# An antibody Fv against a ThiS family protein

## The target and its site

The target is a ThiS family protein from Thalassoglobus, or possibly one domain of it.

Target sequence: MPQIKVEFFGVPRLKAKVPFTHVEAGNVTEMLNALVREVPEFTQACVDEGQLSSECLLSINGVQFTRDVSTPLREGDEVLILSADVGG

The binder is an antibody Fv with a heavy chain (HC) and a light chain (LC).

Starting sequences: VH: DVQLVESGGGLVQPGGSLRLSCTVSGISISDYSMTWVRQAPGKGLEYIGYISSIDRTSYADSVKGRFTISKDTSKNTVYLQMNSLRAEDTAVYYCARRDYDSLGMDLWGQGTLVTVSS VL: DIQMTQSPSTLSASVGDRVTITCQSSQNIYTGSLLSWYQQKPGKAPKLLIYWASRLQSGVPSRFSGSGSGTEFTLTISSLQPDDFATYYCAGLDAGMRWTFGQGTKLEIK

Co-folded model of the target and the binder:
């Protein structure tokens, strides 16, 4: 299982109560599921039915912002989870 | 009170090197992304790059490969190592904290001047 | 990379005027959240005014407001005060978490 670094900003950071964590996950869906144990208040607030809240974005290795939970992850990938004021 | 104080600026010849320091008090730099921004005399702001709380660094294309951001959390200090300096690197260099809520730079130092001239 | 273009480059106004500064990005800024405004006075470091395109930073007077989405954003000062004569910068955030500043707008007393 790939080991992933996850760093939190904005509301995700406040809910996670840590600046970052590590999880083992092969895609974003698995990452979000693994975060339940590590940062339960973040997942309770920011994840609904396996999807990230519309007020959150992901950046994977700095390529582009996304909310696609099917995105594959590889060993050593760095994921940023940040709050965004998304109007649509 | 939170303070960010840059130091290490000065006159340097083209091709030379210089290390800037940003000493921080009132907060722990281990909790934040810390950034460098520069401003050439009479010009606008230019983002240089950052070091995150998990030690990720990222740089603007104009300095990539020449500049390195590092930190020493035991001294609560951020560094900018500048190599292969050019005349266009002449600027006031600011350090700043990235706020987690806004993602913006909400705390700034007063800057240190670097002059690259023969 | 994102390119940020501000207009006007220089604006002359009087105390009490309503002023608007425009910022245009070369790429679609993901709505609202990735655009900020800064104020800089001579000899001073910049000060964050607006984040998420429209949210007021703590301690910033309510006469400042921001709006826009996509590629076009505005900063408005509803009734200009003497303390507001400064240079203003917009900045857009990319997915690498790097900011790109506009070239600046100098707001001068008429």
């Amino acid at each position: 299982m790939p080991q992933i670094k996850v760093e939190f900003f904005g509301v995700p950071r406040l809910k996670a109560k840590v600046p970052f964590t590590h999880v083992e996950a092969g895609n974003v869906t698995e990452m979000l599921n693994a975060l339940v144990r590590e940062v339960p208040e973040f997942t309770q607030a920011c994840v609904d039915e396996g999807q990230l809240s519309s007020e959150c974005l992901l950046s994977i290795n700095g390529v582009q912002f996304t909310r696609d939970v099917s995105t594959p992850l590889r060993e050593g990938d760095e994921v940023l989870i940040l709050s965004a004021d998304v109007g649509g | 009170d939170v303070q960010l104080v840059e130091s290490g600026g000065g006159l340097v010849q083209p091709g030379g090197s210089l290390r800037l320091s940003c000493t921080v008090s009132g907060i722990s730099i281990s909790d934040y992304s810390m950034t460098w921004v520069r401003q050439a005399p009479g010009k606008g702001l230019e983002y240089i790059g950052y070091i995150s709380s998990i030690d990720r660094t990222s740089y603007a294309d104009s300095v990539k490969g020449r500049f390195t951001i590092s930190k020493d959390t035991s001294k609560n200090t951020v560094y900018l190592q500048m190599n292969s300096l050019r005349a266009e690197d002449t600027a006031v260099y600011y350090c700043a904290r990235r706020d987690y809520d806004s993602l913006g730079m909400d705390l700034w130092g007063q800057g240190t001047l670097v002059t690259v001239s023969s | 990379d994102i390119q940020m273009t501000q207009s006007p480059s220089t604006l002359s106004a009087s105390v009490g005027d309503r002023v608007t500064i425009t910022c245009q990005s070369s790429q679609n800024i993901y709505t609202g959240s990735l655009l900020s405004w800064y104020q800089q006075k001579p000899g001073k470091a910049p000060k964050l005014l607006i984040y998420w395109a429209s949210r007021l930073q703590s301690g910033v007077p309510s006469r400042f407001s921001g709006s826009g989405s996509g590629t076009e954003f505005t900063l408005t000062i509803s009734s200009l005060q003497p303390d507001d004569f400064a240079t203003y910068y917009c900045a857009g955030l990319d997915a690498g978490m790097r900011w790109t500043f506009g070239q600046g707008t100098k707001l001068e007393i008429k």

The site spans strands bearing Glu7, Phe65, Leu80 and Leu82, a loop with Phe9 and Gly10, a helix with Arg13 and Leu14, and the tail around Asp85. Binder residues always carry HC or LC, and unprefixed residues are the target's. Numbering is sequential along each chain and follows no antibody scheme.

All structures and binding effects here are model predictions, not experimental findings. Each variant is made from the best design so far, the parent sequence, and compared with it.

## CDR-L3 and the neighbouring loops

Our model estimates that HC Asp31→Leu/LC Leu93→Tyr/LC Met97→Gln diminishes binding. In the parent, the HC Asp31 backbone hydrogen-bonds to Arg13, LC Leu93 grazes Phe65, and LC Met97 rests on Phe9 and Leu80. A polar amide may suit that greasy patch poorly, but the variant has no reliable pose to confirm this.

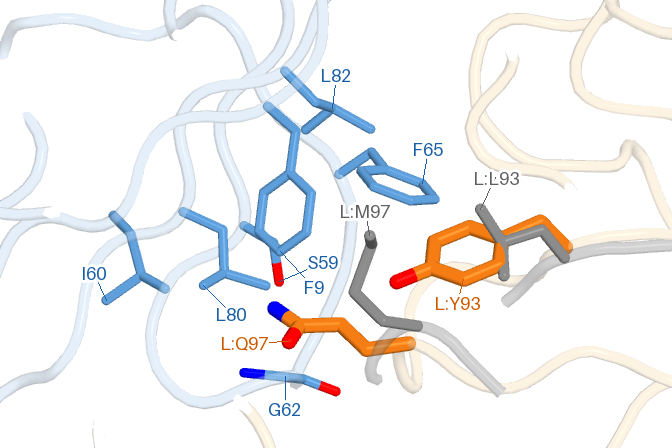
LC Met97→Gln and LC Leu93→Tyr on the parent's pose near Phe9, Phe65 and Leu80, with old side chains gray, new ones orange and target residues blue. These views use one predicted model apiece and draw its polar contacts as dashes; only those that persist from model to model count as bonds in the text.

With HC Ile54→Val/HC Leu103→Tyr/LC Met97→Phe in place, the Fv is predicted to bind worse. HC Ile54 lies against Lys5, Glu7 and Phe20, while the other two positions both meet Phe9. The variant cannot be docked with confidence, and the three effects cannot be separated.

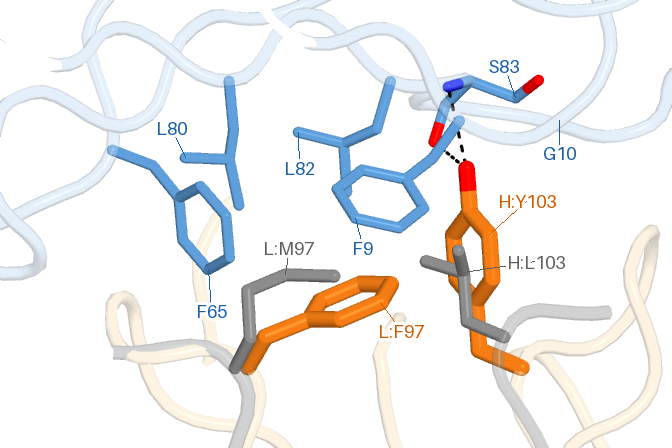
LC Met97→Phe and HC Leu103→Tyr near Phe9, Leu80 and Leu82.

After LC Leu34→Phe/LC Ala95→Leu/LC Gly96→Tyr, we expect a loss in affinity. LC Leu34 and LC Ala95 sit against Phe65, the latter also touching Gln64 and bonding through its backbone to Ser59, while LC Gly96 skims Gly62. Enlarging all three may crowd this surface, though the new placement is uncertain.

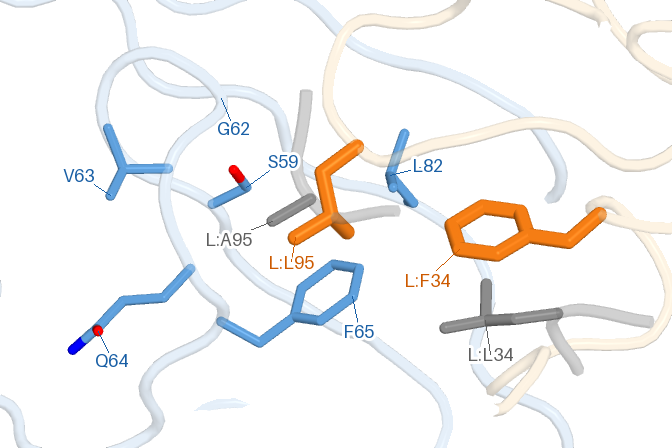
LC Ala95→Leu and LC Leu34→Phe near Ser59, Gln64 and Phe65.

## The heavy-chain loops and the light-chain rim

The HC Ile54→Met/HC Tyr100→Trp/HC Asp101→Glu variant shows much better predicted binding and becomes the parent. HC Met54 keeps the isoleucine's contacts and also reaches Glu78. HC Trp100 retains the backbone bond to Gly10 and gives up a hydrogen bond to Arg13, but covers both Arg13 and Leu14. HC Glu101 only brushes Gly10. Broader packing may explain the gain, although no single mutation can claim it.

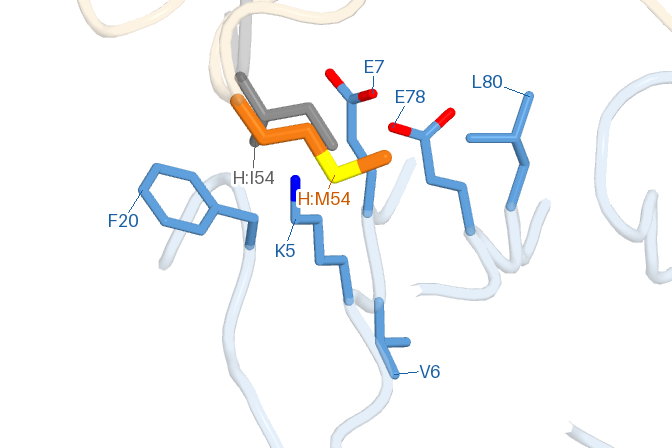
HC Ile54→Met beside Lys5, Glu7, Phe20 and Glu78.

Predicted affinity for the LC Gly32→Asn variant goes down sharply. The glycine has no stable target contact, so contacts do not explain why the pose becomes unreliable. CDR-L1 may need a backbone shape that glycine adopts more easily.

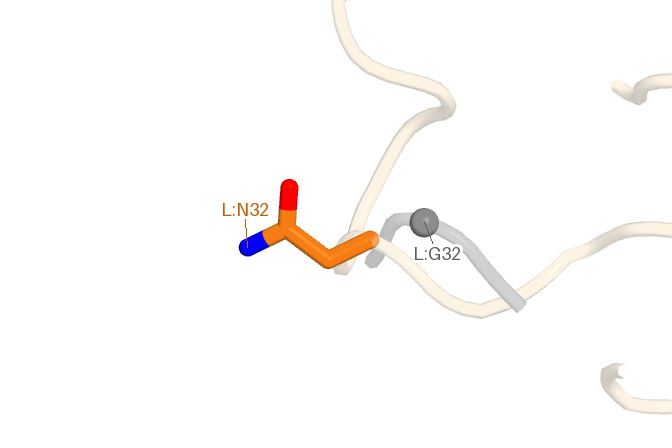
LC Gly32→Asn, with no target residue close enough to draw.

Once LC Ser33→Gly/LC Arg55→Lys/LC Gly96→Leu is in the sequence, computed affinity is much lower. LC Lys55 preserves the salt bridge to Asp85 but loses the arginine's packing on Gly88, and LC position 33 no longer grazes Asp85. LC Leu96 gains contact with Gly62, as does LC Trp52 with Ala84. These small changes do not readily account for so large a drop.

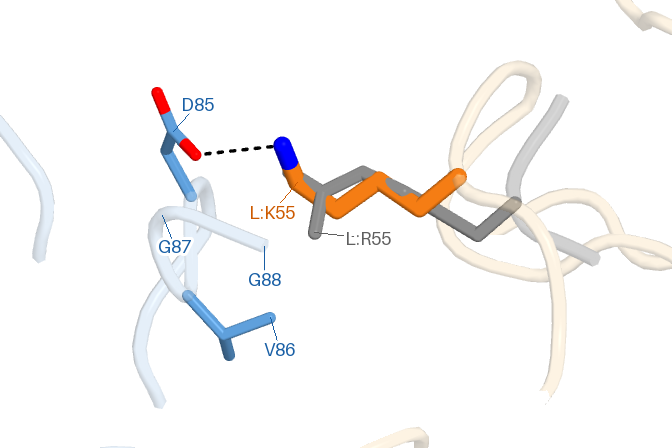
LC Arg55→Lys beside the tail from Asp85 to Gly88.

The model estimates that HC Ser33→Arg/LC Arg55→Trp/LC Gly96→Asn greatly diminishes binding, leaving no dependable pose. Tryptophan cannot replace the salt bridge from LC Arg55 to Asp85. HC Ser33 lies at the edge of Glu7 and Phe9, where arginine would bring charge near a hydrophobic ring as well as an acid.

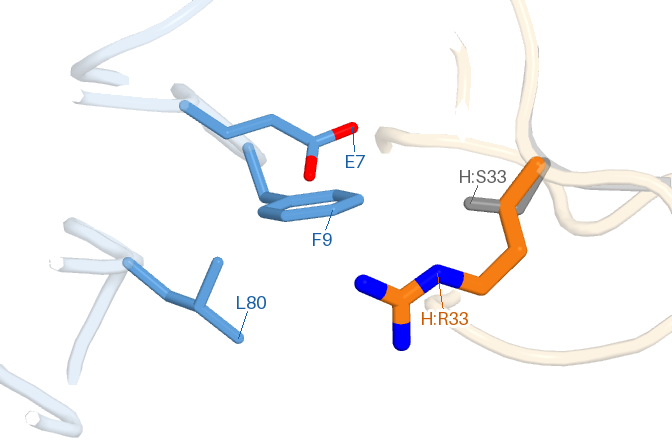
HC Ser33→Arg on the parent's pose near Glu7, Phe9 and Leu80.

With HC Asp31→Ser/HC Ser33→Met/LC Tyr30→Phe, the Fv is expected to bind far worse. The parent links HC Asp31 to Arg13 and lays LC Tyr30 on Leu57 and Phe65. The mutations remove a charge and the tyrosine's hydroxyl, but without a trustworthy pose the cause stays open.

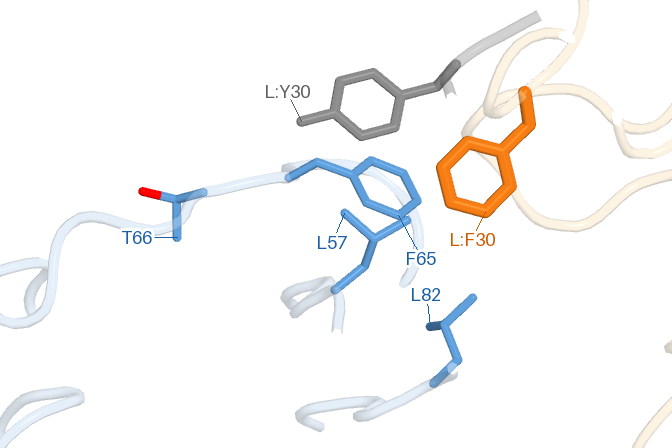
LC Tyr30→Phe near Leu57 and Phe65.

After HC Trp100→Gln, the prediction is a large loss in affinity. The backbone bond to Gly10 survives, but packing on Arg13 and Leu14 disappears. The pose shifts, breaking the hydrogen bonds from HC Asp31 to Arg13 and HC Ser53 to Glu7, along with the contact between HC Met54 and Glu78. This single mutation suggests that an aromatic ring here steadies the wider heavy-chain interface.

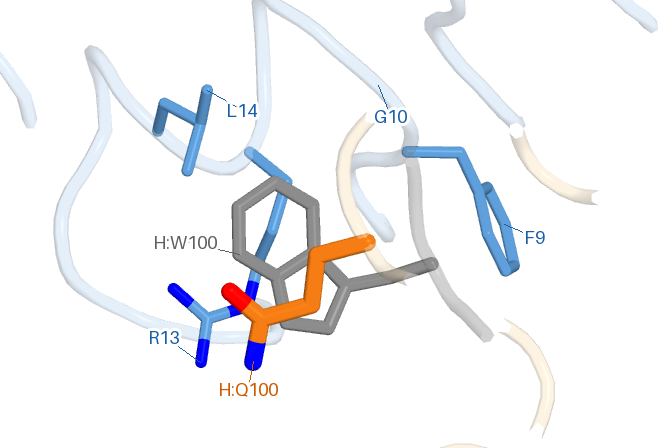
HC Trp100→Gln beside Phe9, Gly10, Arg13 and Leu14.

The HC Met54→Ile/HC Arg98→Leu/HC Glu101→Asp variant shows poorer modelled binding. HC positions 54 and 101 keep the same partners, and HC position 98 loses only a faint touch on Phe9. The contacts say little about the decline.

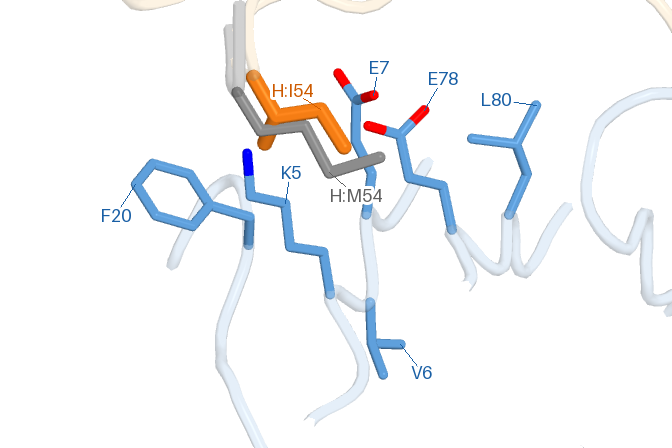
HC Met54→Ile beside Lys5, Glu7, Phe20 and Glu78.

## Around Phe65 and the strand surface

Predicted affinity for HC Asp31→Ala/HC Leu103→Pro/LC Tyr30→Gly falls steeply, and the pose is unresolved. Glycine removes the ring covering Leu57 and Phe65. Proline replaces a leucine that meets Phe9 and may also distort CDR-H3.

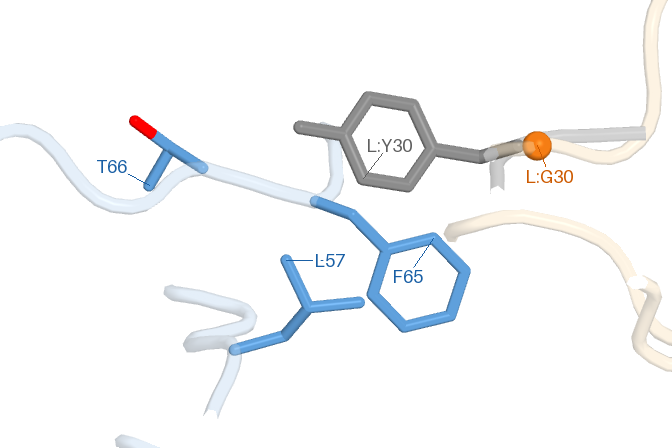
LC Tyr30→Gly on the parent's pose near Leu57 and Phe65.

Once LC Met97→Phe is introduced alone, expected affinity is much lower, with no convincing pose. Phenylalanine is hydrophobic too, so the space by Phe9 and Leu80 probably calls for methionine's slim, flexible shape. Both earlier losses involving this position fit that reading.

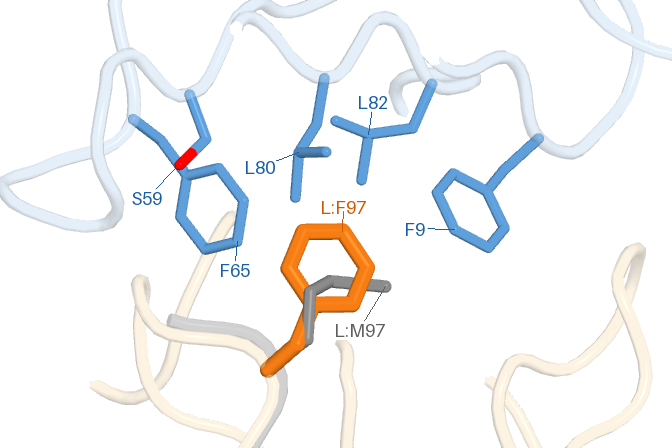
LC Met97→Phe on the parent's pose near Phe9, Phe65 and Leu80.

Our model estimates that HC Ser30→Val/HC Asp31→Gln/LC Asp94→Tyr strongly weakens binding and gives no secure pose. HC Ser30 and LC Asp94 merely graze Pro19 and Phe65, respectively. HC Asp31 bonds through its backbone, yet its charge might also help near Arg13. No variant tests that alone.

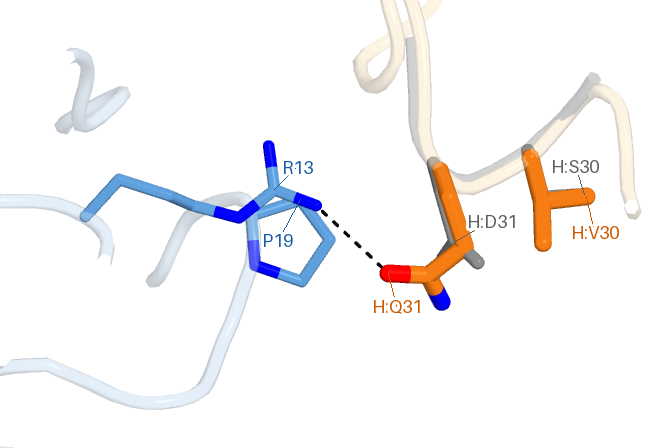
HC Asp31→Gln and HC Ser30→Val near Arg13 and Pro19.

With LC Tyr30→Phe/LC Asp94→Asn/LC Ala95→Leu, predicted binding is far worse. All three positions border Phe65, and the variant's placement is unreliable. Leucine may be too bulky where the LC Ala95 backbone approaches Ser59, though it has only been tried alongside other mutations.

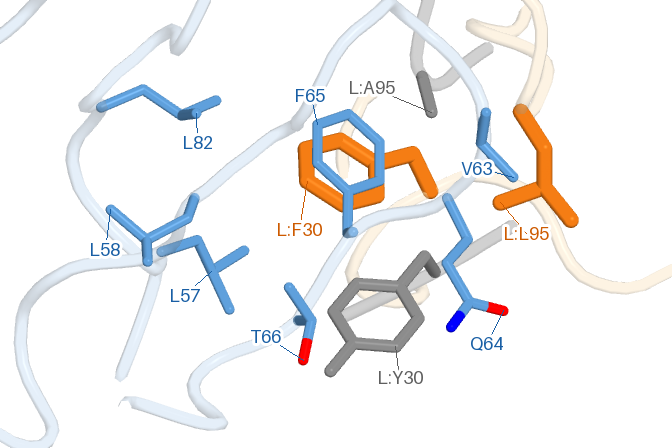
LC Ala95→Leu and LC Tyr30→Phe on the parent's pose near Leu57, Gln64 and Phe65.

After HC Arg56→Gln/HC Glu101→Asp/LC Tyr30→His, the model shows a large loss in affinity and no settled pose. Glutamine cannot keep the salt bridge from HC Arg56 to Glu78, and histidine offers Leu57 and Phe65 a smaller, more polar ring. Either could contribute.

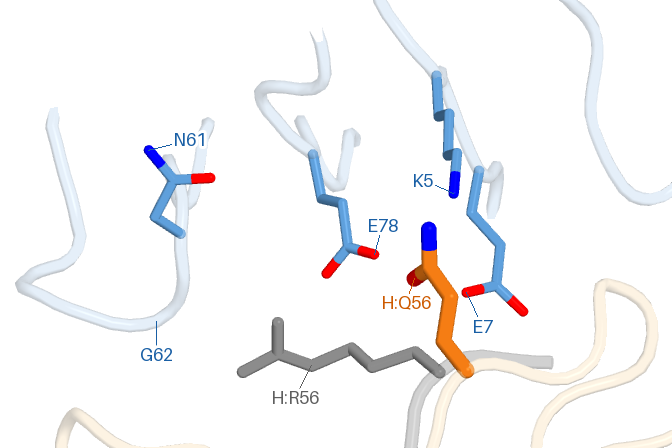
HC Arg56→Gln on the parent's pose near Glu7 and Glu78.

## Around Phe9 and the junction of the chains

The HC Ser33→Trp/HC Trp100→Tyr/HC Leu103→Tyr variant shows better predicted binding and becomes the parent. Where serine hardly reached the target, HC Trp33 covers Glu7, Phe9 and Leu80 and hydrogen-bonds to Glu7. HC Tyr100 keeps Gly10 and Arg13 while trading Leu14 for Phe9. HC Tyr103 extends from Phe9 to Leu82 and bonds to the Ser83 backbone.

Elsewhere, LC Met97 gains Phe65 and Leu82, and LC Trp52 gains Ala84. HC Met54 loses Glu78, LC Leu34 loses Phe65, and LC Ala95 loses its bond to Ser59. Enclosing Phe9 in aromatic rings plausibly outweighs these losses. HC Tyr103 also appeared in an earlier losing variant, perhaps held back there by LC Phe97.

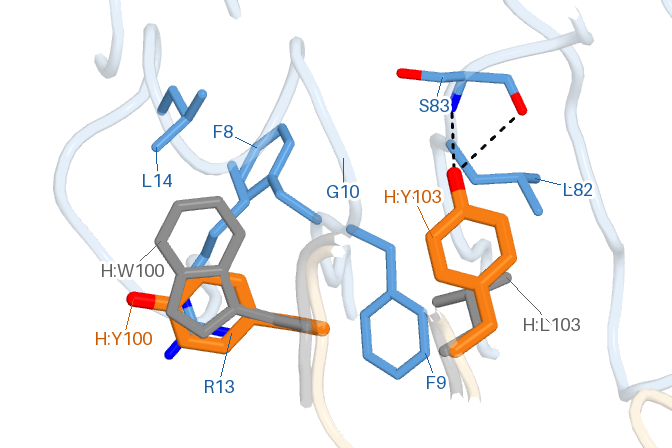
HC Trp100→Tyr and HC Leu103→Tyr around Phe9, Arg13, Leu82 and Ser83.

Predicted affinity for the LC Trp99→Thr variant goes up greatly, and it becomes the parent. Neither residue holds a steady contact with the target. Yet HC Ser52 gains a hydrogen bond to Glu7, HC Arg56 a salt bridge to Glu7, and HC Ser53 packing on Pro19. HC Trp33 loses its Glu7 bond, and LC Met97 releases Phe65 and Leu82. The effect appears indirect: a smaller residue where the chains usually meet may let the loops settle differently.

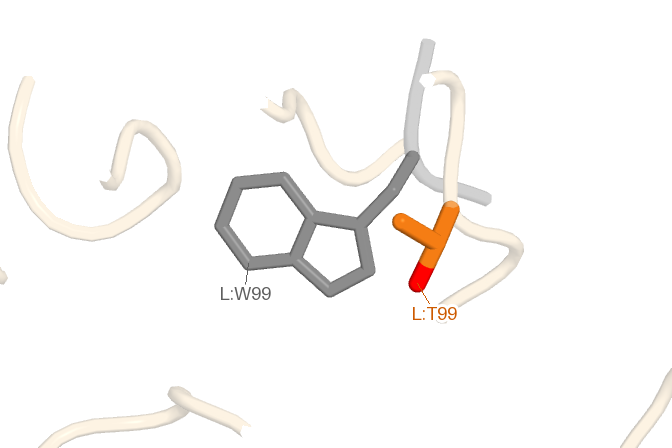
LC Trp99→Thr, with no target residue close enough to draw.

Once HC Glu101→Asp/HC Tyr103→Leu/HC Met105→Leu is in the sequence, computed affinity is much lower. HC Leu103 keeps Phe9 but loses Gly10, Leu82 and the Ser83 bond. HC Asp101 only skims Leu14, which glutamate packed against, and HC position 105 stays clear of the target. Contacts from HC Ser52, HC Ser53 and HC Arg98 also lapse. New hydrogen bonds from HC Trp33 to Glu7 and LC Ser33 to Ser83 apparently cannot offset the shorter reach of CDR-H3.

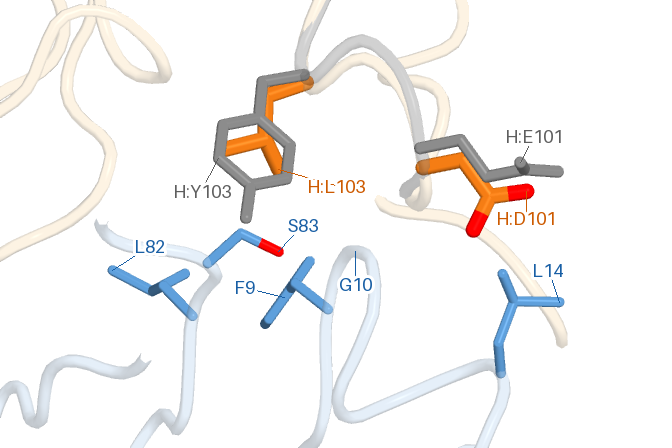
HC Tyr103→Leu and HC Glu101→Asp near Phe9, Leu14, Leu82 and Ser83.

## What this target wants from a binder

The best design carries HC Ser33→Trp/HC Ile54→Met/HC Asp101→Glu/HC Leu103→Tyr/LC Trp99→Thr. Its modelled interface is confident, and it is predicted to bind far better than the start.

Final sequences: VH: DVQLVESGGGLVQPGGSLRLSCTVSGISISDYWMTWVRQAPGKGLEYIGYISSMDRTSYADSVKGRFTISKDTSKNTVYLQMNSLRAEDTAVYYCARRDYESYGMDLWGQGTLVTVSS VL: DIQMTQSPSTLSASVGDRVTITCQSSQNIYTGSLLSWYQQKPGKAPKLLIYWASRLQSGVPSRFSGSGSGTEFTLTISSLQPDDFATYYCAGLDAGMRTTFGQGTKLEIK

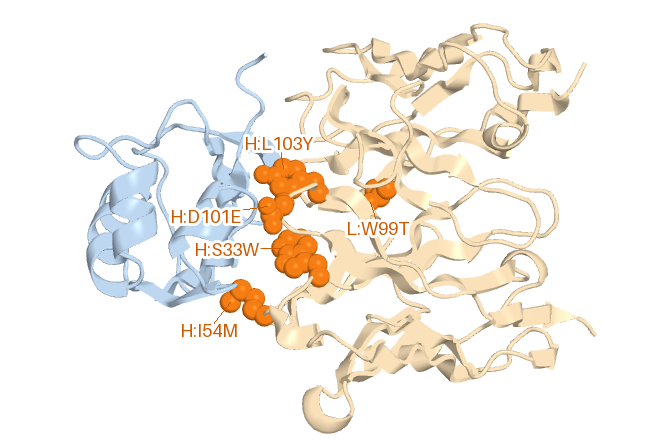
The final complex, with the target pale blue, the binder pale orange and side chains that differ from the start as orange spheres.

The predictions favor aromatic side chains around Phe9: HC Trp33, a ring at HC position 100 against Arg13, and HC Tyr103 reaching Leu82 and Ser83. Flexible LC Met97 completes this patch. On the acidic side, they favor HC Ser52 and HC Ser53 as hydrogen-bond partners for Glu7 and positive HC Arg56 for Glu7 and Glu78. HC Met54 packs alongside them, and HC Glu101 reaches Leu14.

In the light chain, the favored design keeps LC Tyr30 and LC Leu34 on Phe65, LC Trp52 along the tail, and small LC Ala95 and LC Gly96 close to Ser59 and Gly62. Away from direct contact, the predictions favor LC Gly32 and the small LC Thr99.

The clearest things to avoid, each predicted from a single mutation, are glutamine at HC position 100, phenylalanine at LC position 97 and asparagine at LC position 32. Replacing HC Asp31, HC Arg56, LC Tyr30 or LC Arg55, or enlarging LC positions 95 and 96, also looks unfavorable, but that evidence comes only from combined mutations.